# Designing a minibinder against a TRAM domain-containing protein

The surface this binder covers, on a TRAM domain-containing protein from Paracoccaceae, combines a nonpolar helical patch with loops bearing histidines and charged side chains.

Target sequence: MPFIAKTAPIPSLADEHIRIEERPMYGGRDIRVGSEVFLWSSETQGGVGLWGKGTVTAIDPGGPKPAITVRIDQRVNSGNFGLIEIAPHRDSTQDTPIVGLARKLYKHAHNKIAGLTNAEAELLQQNFE

Starting 86-residue minibinder: GEEEEEDEEDEEEREEKKKYYTSLLKYLYKVLEKKLNSGKISERQYLIYYYGLLTFEDSVEYYGPDDDDFDEEGLDLARNILRLGQ

The two are predicted to dock like this:
């Protein structure tokens, strides 16, 4: 199961790892070492939306916000894929990957760690080619 | 069914917080529009924060008075909107 982490903007180009402490939602509690994680920086906190993807290398469990360490495997190659592209779909009743992402990221205001369907992950993956 | 008892003080506190955020949101929407109209921010910045406000507004209906993450995100959003365009 792939995952997405929405958090405040953190990394410099030199950073090889990022530590994330956000509430698990939408199946995010199932995240484990070895999980694939897409990295989303919160645009209202100065971020850019989708900026990278990586692999979980450590988890400090406990409490409502487990800390995960993610090795940054890849950064986006091109264009903006962020709030403006997906948030307009947050109230749609259609069963499509973009609606699923919009609900997970922008139905509620919280930063979070969420589980993804394969179709949602495939939509995000397109930004790395 | 089995219903959980809700503390009367928690319900009153939730209503006061909702009133506070409703007023804050009205103000922040106006601030954001004024910054767009005066040229201090771009249309893209406006849309980003406009959807941020919509998302937070929807969350007001679903979160209680003791949700620290909700309050922190509301304060961050307000602070960031006020700092736009300086």
């Amino acid at each position: 199961m792939p995952f997405i982490a929405k958090t405040a903007p953190i990394p410099s180009l030199a950073d090889e790892h990022i530590r994330i402490e956000e509430r698990p939602m939408y199946g995010g509690r199932d995240i484990r070492v070895g999980s694939e994680v897409f990295l989303w920086s919160s645009e209202t906190q100065g971020g850019v939306g989708l900026w990278g993807k990586g692999t979980v290398t450590a988890i400090d469990p406990g409490g409502p916000k487990p800390a995960i360490t993610v090795r940054i495997d890849q950064r986006v190659n091109s264009g903006n894929f962020g709030l403006i592209e997906i948030a307009p779909h947050r109230d749609s009743t259609q069963d499509t990957p973009i609606v699923g992402l919009a609900r997970k990221l922008y139905k509620h205001a919280h930063n979070k760690i969420a589980g993804l369907t394969n179709a949602e992950a495939e939509l995000l993956q397109q930004n790395f080619e | 069914g089995e219903e959980e008892e809700e503390d009367e003080e928690d319900e009153e506190e939730r209503e006061e917080k909702k009133k506070y955020y409703t007023s804050l949101l009205k103000y922040l929407y106006k601030v954001l529009e004024k910054k767009l109209n005066s040229g201090k921010i771009s249309e893209r910045q406006y849309l980003i924060y406009y959807y941020g406000l919509l998302t937070f507004e929807d969350s007001v209906e679903y979160y209680g008075p003791d949700d620290d993450d909700f309050d922190e995100e509301g304060l961050d959003l307000a602070r960031n909107i006020l700092r736009l365009g300086q």

All structures and binding effects here come from computer models, not measurements. Each step is compared with the working design, the best so far, which changes only when a step improves on it.

## Step 1: Y51L and D58Y

Problem: What follows from these two replacements in binder helix 2?

Solution: They are predicted to impair binding. Binder Tyr51 lies against the target's Leu83, Ala87 and Pro88, whereas leucine reaches only Leu83 and Ile84. Tyrosine at 58 gives up a salt bridge to target Arg90. Either loss could be responsible.

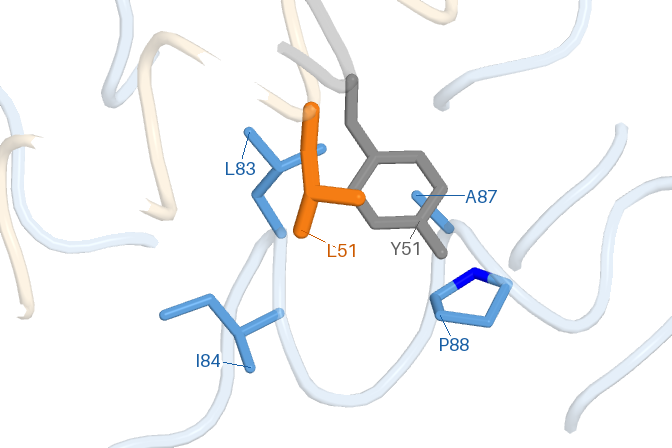
Y51L beside target Leu83, Ile84, Ala87 and Pro88, with the old side chain gray, the new one orange and target residues blue. Each close-up shows one of several predicted models, with close polar atoms joined by dashes; the text follows the consensus of the predictions, so the two can differ.

## Step 2: Y27K

Problem: How does lysine fare in helix 1?

Solution: It is predicted to be harmless, but brings no gain and is not kept. Neither side chain makes lasting contact with the target, which probably explains the indifference.

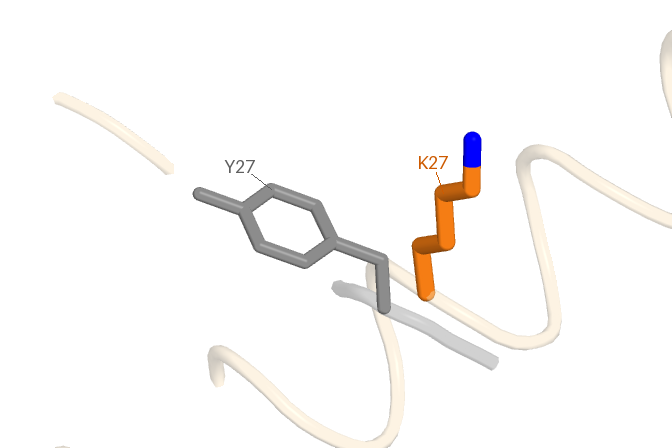
Y27K, with no target residue near enough to draw.

## Step 3: E73S

Problem: What does a shorter side chain do here in helix 3?

Solution: Predicted binding is essentially unchanged, and the working design stands. Binder Glu73 hydrogen-bonds to the backbone of target His110 and Asn111, while serine only grazes Ala109. Those bonds seem to add little, perhaps because water can substitute for them.

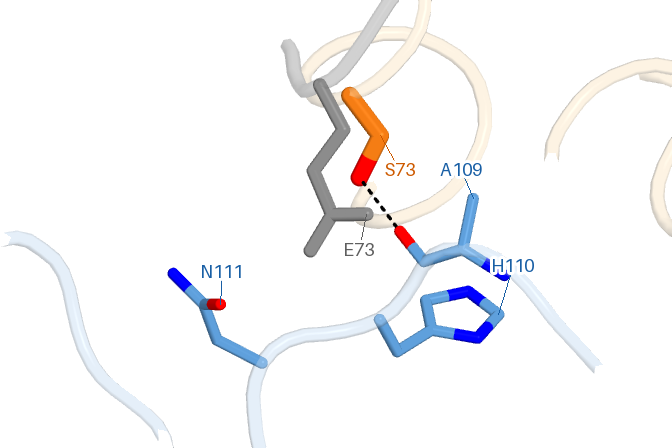
E73S near target Ala109, His110 and Asn111.

## Step 4: Y51T and D69H

Problem: How do these replacements in helices 2 and 3 affect the interface?

Solution: The modelled interface deteriorates. Threonine at 51 retains only target Leu83. Histidine at 69 hydrogen-bonds to target Arg23, but forfeits aspartate's salt bridges to Arg23 and Lys65. Reduced nonpolar coverage and lost charge pairing are both plausible causes.

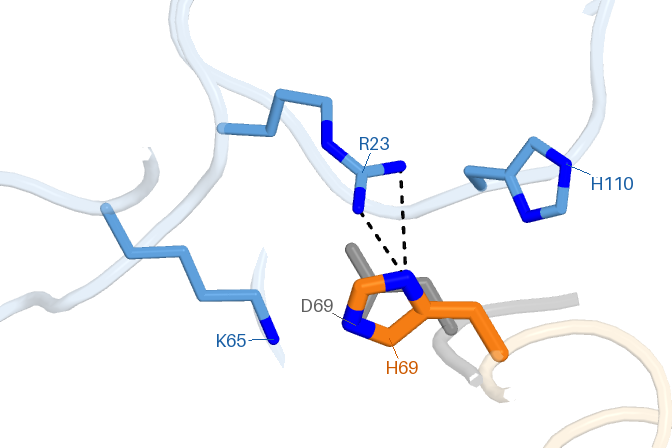
D69H near target Arg23, Lys65 and His110.

## Step 5: Y62D and E73F

Problem: What happens when helix 2 trades a ring for an acid and helix 3 does the reverse?

Solution: The modelled interface improves, and both replacements enter the working design. Binder Asp62 keeps tyrosine's contact with target His108 and adds a hydrogen bond to it. Binder Phe73 exchanges the seemingly dispensable backbone bonds for packing against target Ala109 and His110. Either or both may supply the gain.

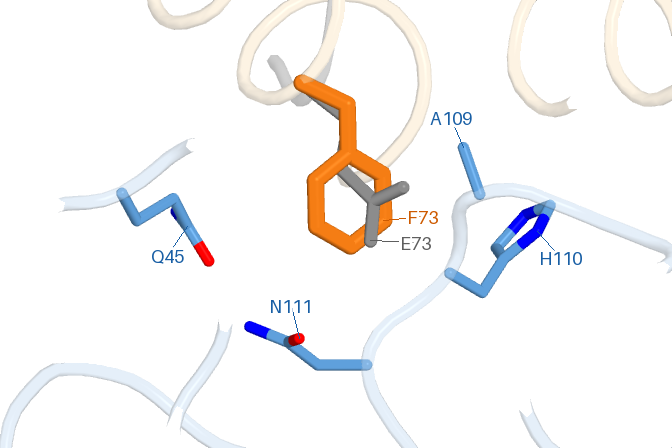
E73F among target Gln45, Ala109, His110 and Asn111.

## Step 6: I48L and Y63M

Problem: How do two nonpolar replacements in helix 2 fare?

Solution: Together they are predicted to be harmful. Leucine at 48 touches target Glu43 and Ile84, as isoleucine does. Binder Tyr63 rests against target Met25, His108 and His110, but methionine finds no stable partner. This step cannot apportion the loss.

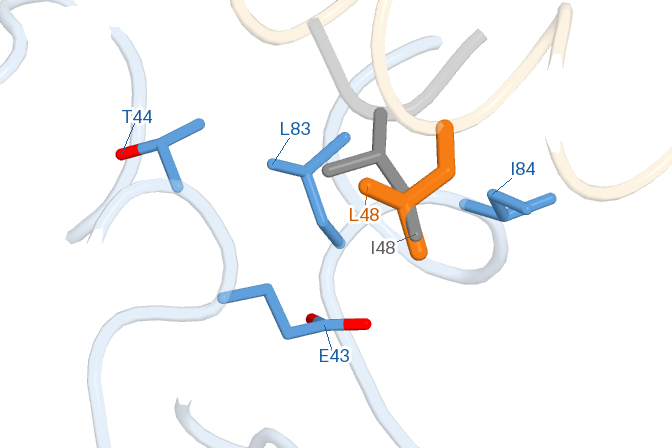
I48L near target Glu43, Thr44, Leu83 and Ile84.

## Step 7: I48L

Problem: What does this replacement do alone?

Solution: It is predicted to impair binding, so it could account for the previous result. Its target partners remain Glu43 and Ile84, while binder Thr55 loses contact with target His108. Isoleucine's branching may fit better, though the contacts give no clear explanation.

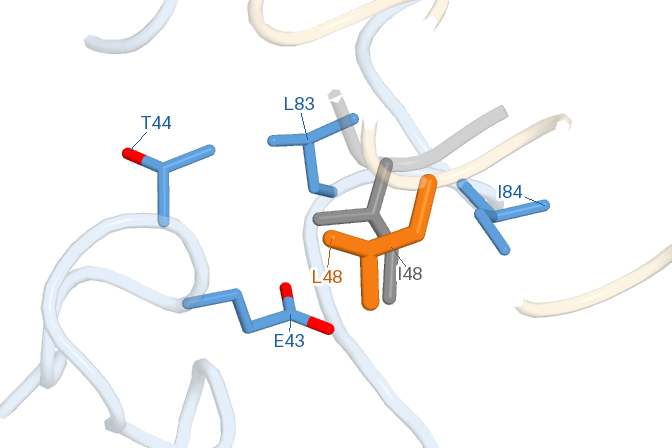
I48L alone, with target Glu43, Thr44, Leu83 and Ile84.

## Step 8: Y63F and L77F

Problem: What is the effect of a phenylalanine in each of helices 2 and 3?

Solution: The modelled interface deteriorates. Without the hydroxyl, binder residue 63 keeps target His108 and His110 but loses Met25. Phe77 touches target Thr44 just as leucine does, while binder Asp76 loses its hydrogen bond to target Gln45. The larger side chain at 77 may disturb its neighbor, but neither replacement is isolated.

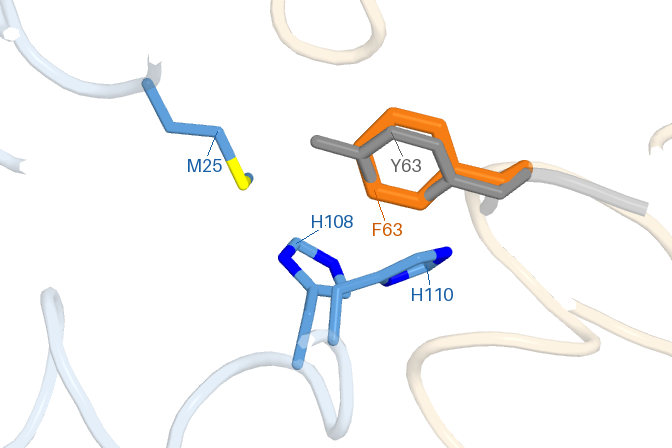
Y63F beside target Met25, His108 and His110.

## Step 9: I48R and F73Y

Problem: How does the design respond to added polarity in helices 2 and 3?

Solution: The pair is predicted to be harmful. Binder Arg48 gains a salt bridge to target Glu43, and Tyr73 hydrogen-bonds to target Thr44 while leaving His110. New polar bonds may not repay the cost of shedding water, particularly for a charge beside the target's nonpolar Ile84.

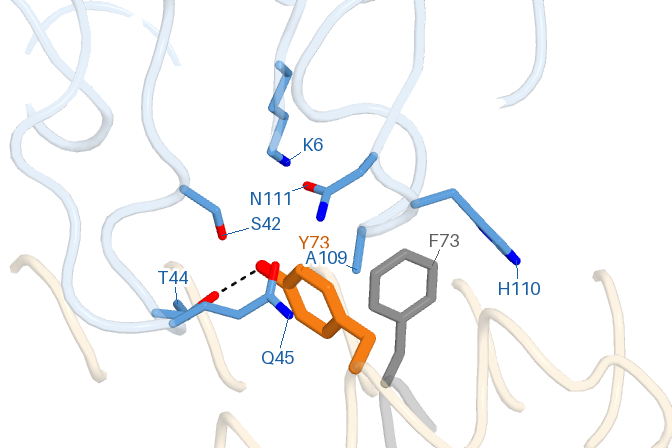
F73Y amid target Lys6, Ser42, Thr44, Gln45, Ala109, His110 and Asn111.

## Step 10: T55K

Problem: What does lysine do midway along helix 2?

Solution: It is predicted to impair binding severely. Binder Thr55 nestles against target Tyr106, His108 and Ala109, with a backbone-to-backbone hydrogen bond to Ala109. Lysine loses that bond and His108, and brings its charge near target Lys6. Binder Ser59 also loses its bond to Ala109. Crowding, compounded by repulsion, is a likely cause.

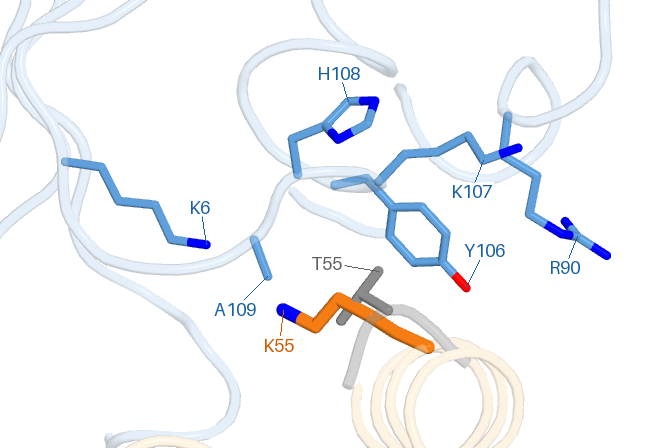
T55K with target Lys6, Arg90, Tyr106, Lys107, His108 and Ala109.

## Step 11: D62L

Problem: What changes with leucine at this helix 2 position?

Solution: The modelled interface deteriorates. Leucine still touches target His108 but, like the original tyrosine, makes no hydrogen bond to it. This suggests that aspartate's polar bond is valuable.

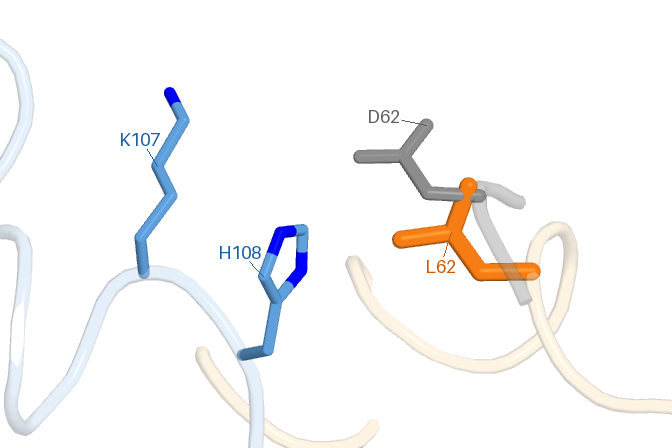
D62L near target Lys107 and His108.

## Step 12: Y49F and D58S

Problem: How do two smaller side chains in helix 2 fare?

Solution: They are predicted to improve binding, and both join the working design. Binder Phe49 preserves the contact with target Thr44. Ser58 trades salt bridges to target Arg90 and Lys107 for a hydrogen bond to Arg90, and removes an acid from beside target Asp91. The backbone of binder Leu54 also bonds to Arg90. Relieved repulsion may help, though the credit cannot be divided.

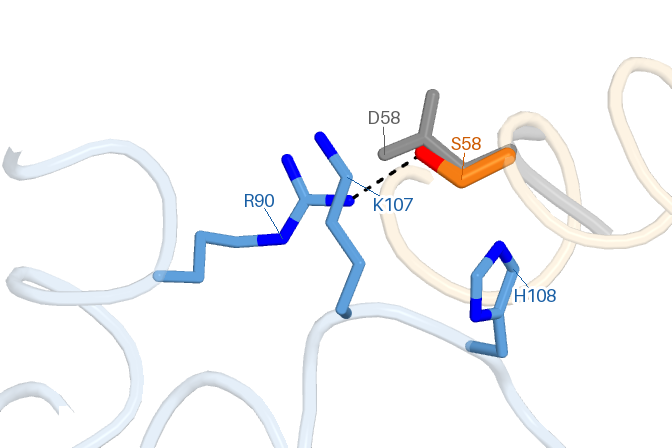
D58S near target Arg90, Lys107 and His108.

## Step 13: R44F and Y63S

Problem: What comes of these replacements toward opposite ends of helix 2?

Solution: They are predicted to be very harmful, and the binder can no longer be placed reliably. In the working design, binder Arg44 leans on target Ile84, and Tyr63 on target His108 and His110. Disturbing both ends may unseat the helix, but the new contacts are unknown.

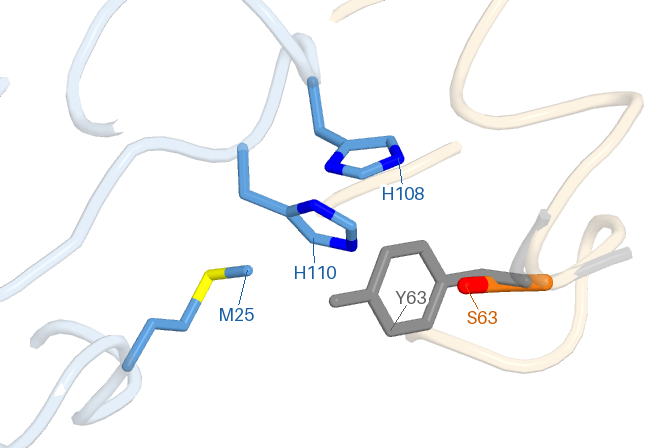
Y63S laid onto the earlier design's pose, with target Met25, His108 and His110.

## Step 14: R44L and F70V

Problem: What do branched nonpolar side chains do here in helices 2 and 3?

Solution: The modelled interface deteriorates sharply. Leucine at 44 still meets target Ile84, but binder Leu47 no longer does. Val70 skims target His110, where phenylalanine had no consistent contact. These modest shifts do not explain so large a drop.

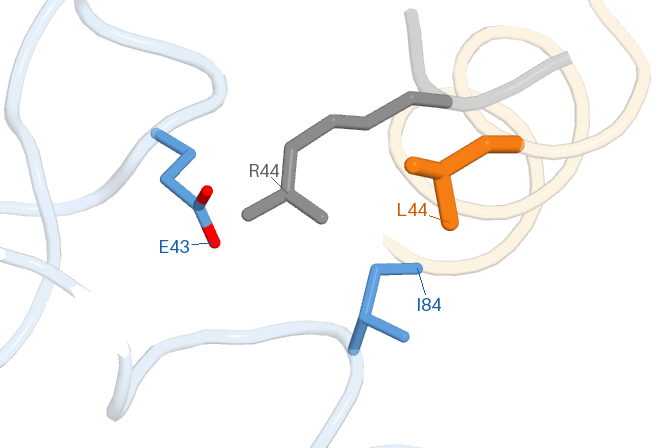
R44L beside target Glu43 and Ile84.

## Step 15: T55L and D67W

Problem: How does the design take added bulk in helix 2 and the following loop?

Solution: The pair is predicted to impair binding greatly. Like lysine, leucine at 55 loses target His108 and the backbone bond to Ala109, again suggesting a tight space. Binder Trp67 reaches target Ala109 and His110 but sacrifices aspartate's salt bridge to Arg23, which may add to the damage.

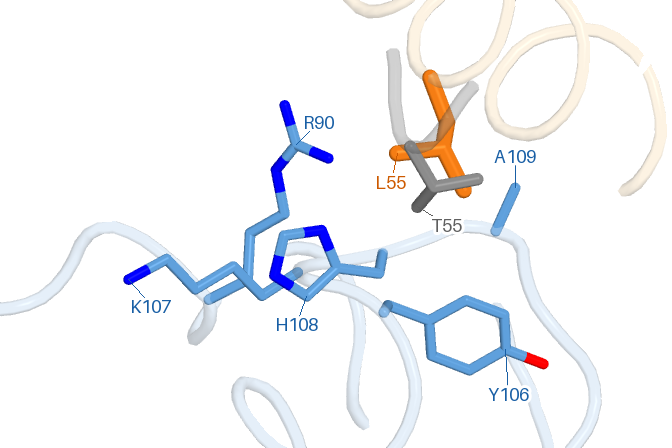
T55L with target Arg90, Tyr106, Lys107, His108 and Ala109.

## Step 16: F70V

Problem: What does this helix 3 replacement do alone?

Solution: It is predicted to be helpful and is kept. Val70 only brushes target His110, but binder Tyr63 gains contact with target Arg23, so the smaller side chain may let nearby residues settle. This points to R44L as the source of the loss in step 14.

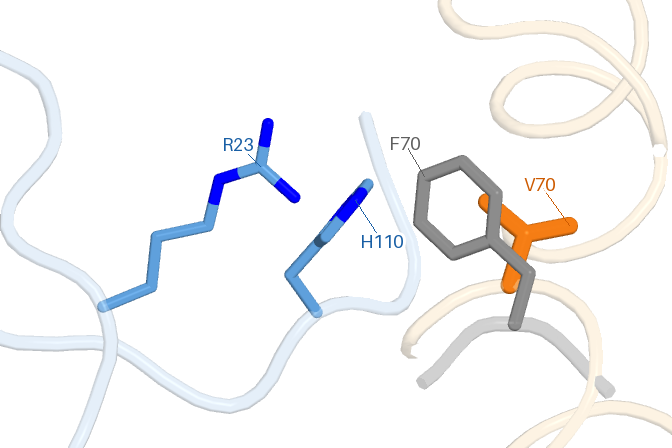
F70V near target Arg23 and His110.

## The resulting design

The best design overall carries Y49F, D58S, Y62D, F70V and E73F. Its modelled interface is confidently placed, and its predicted binding is far better than the starting design's.

Final sequence: GEEEEEDEEDEEEREEKKKYYTSLLKYLYKVLEKKLNSGKISERQYLIFYYGLLTFESSVEDYGPDDDDVDEFGLDLARNILRLGQ

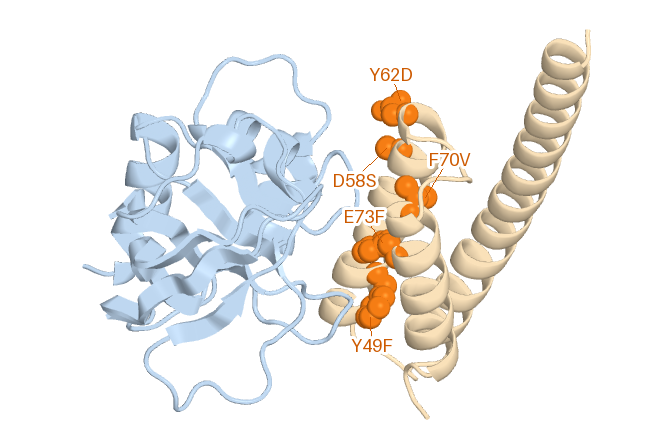
The whole final complex, with the target pale blue, the binder pale orange and side chains that differ from the start as orange spheres.

## What this target wants from a binder

On the target's helical patch, from Leu83 to Pro88, the predictions favor binder Arg44, Leu47, Ile48 and a broad tyrosine at 51. Along the target loop through His108 and His110, they favor compact threonine at 55, a hydrogen-bonding aspartate at 62, tyrosine at 63 and phenylalanine at 73, with small valine at 70.

Around these, the favored design offers serine at 58 to target Arg90, serine at 59 to the Ala109 backbone, and acids at 67 and 69 to the basic patch of Arg23 and Lys65. Binder Phe49, Asp76, Leu77 and Asn80 cover target Thr44 and Gln45. Several of these preferences rest on paired replacements or on contacts alone.

The predictions argue most clearly against bulk or positive charge at 55 and leucine at 44, 48 or 62. They also caution against counting on an extra salt bridge or hydrogen bond without considering the fit around it.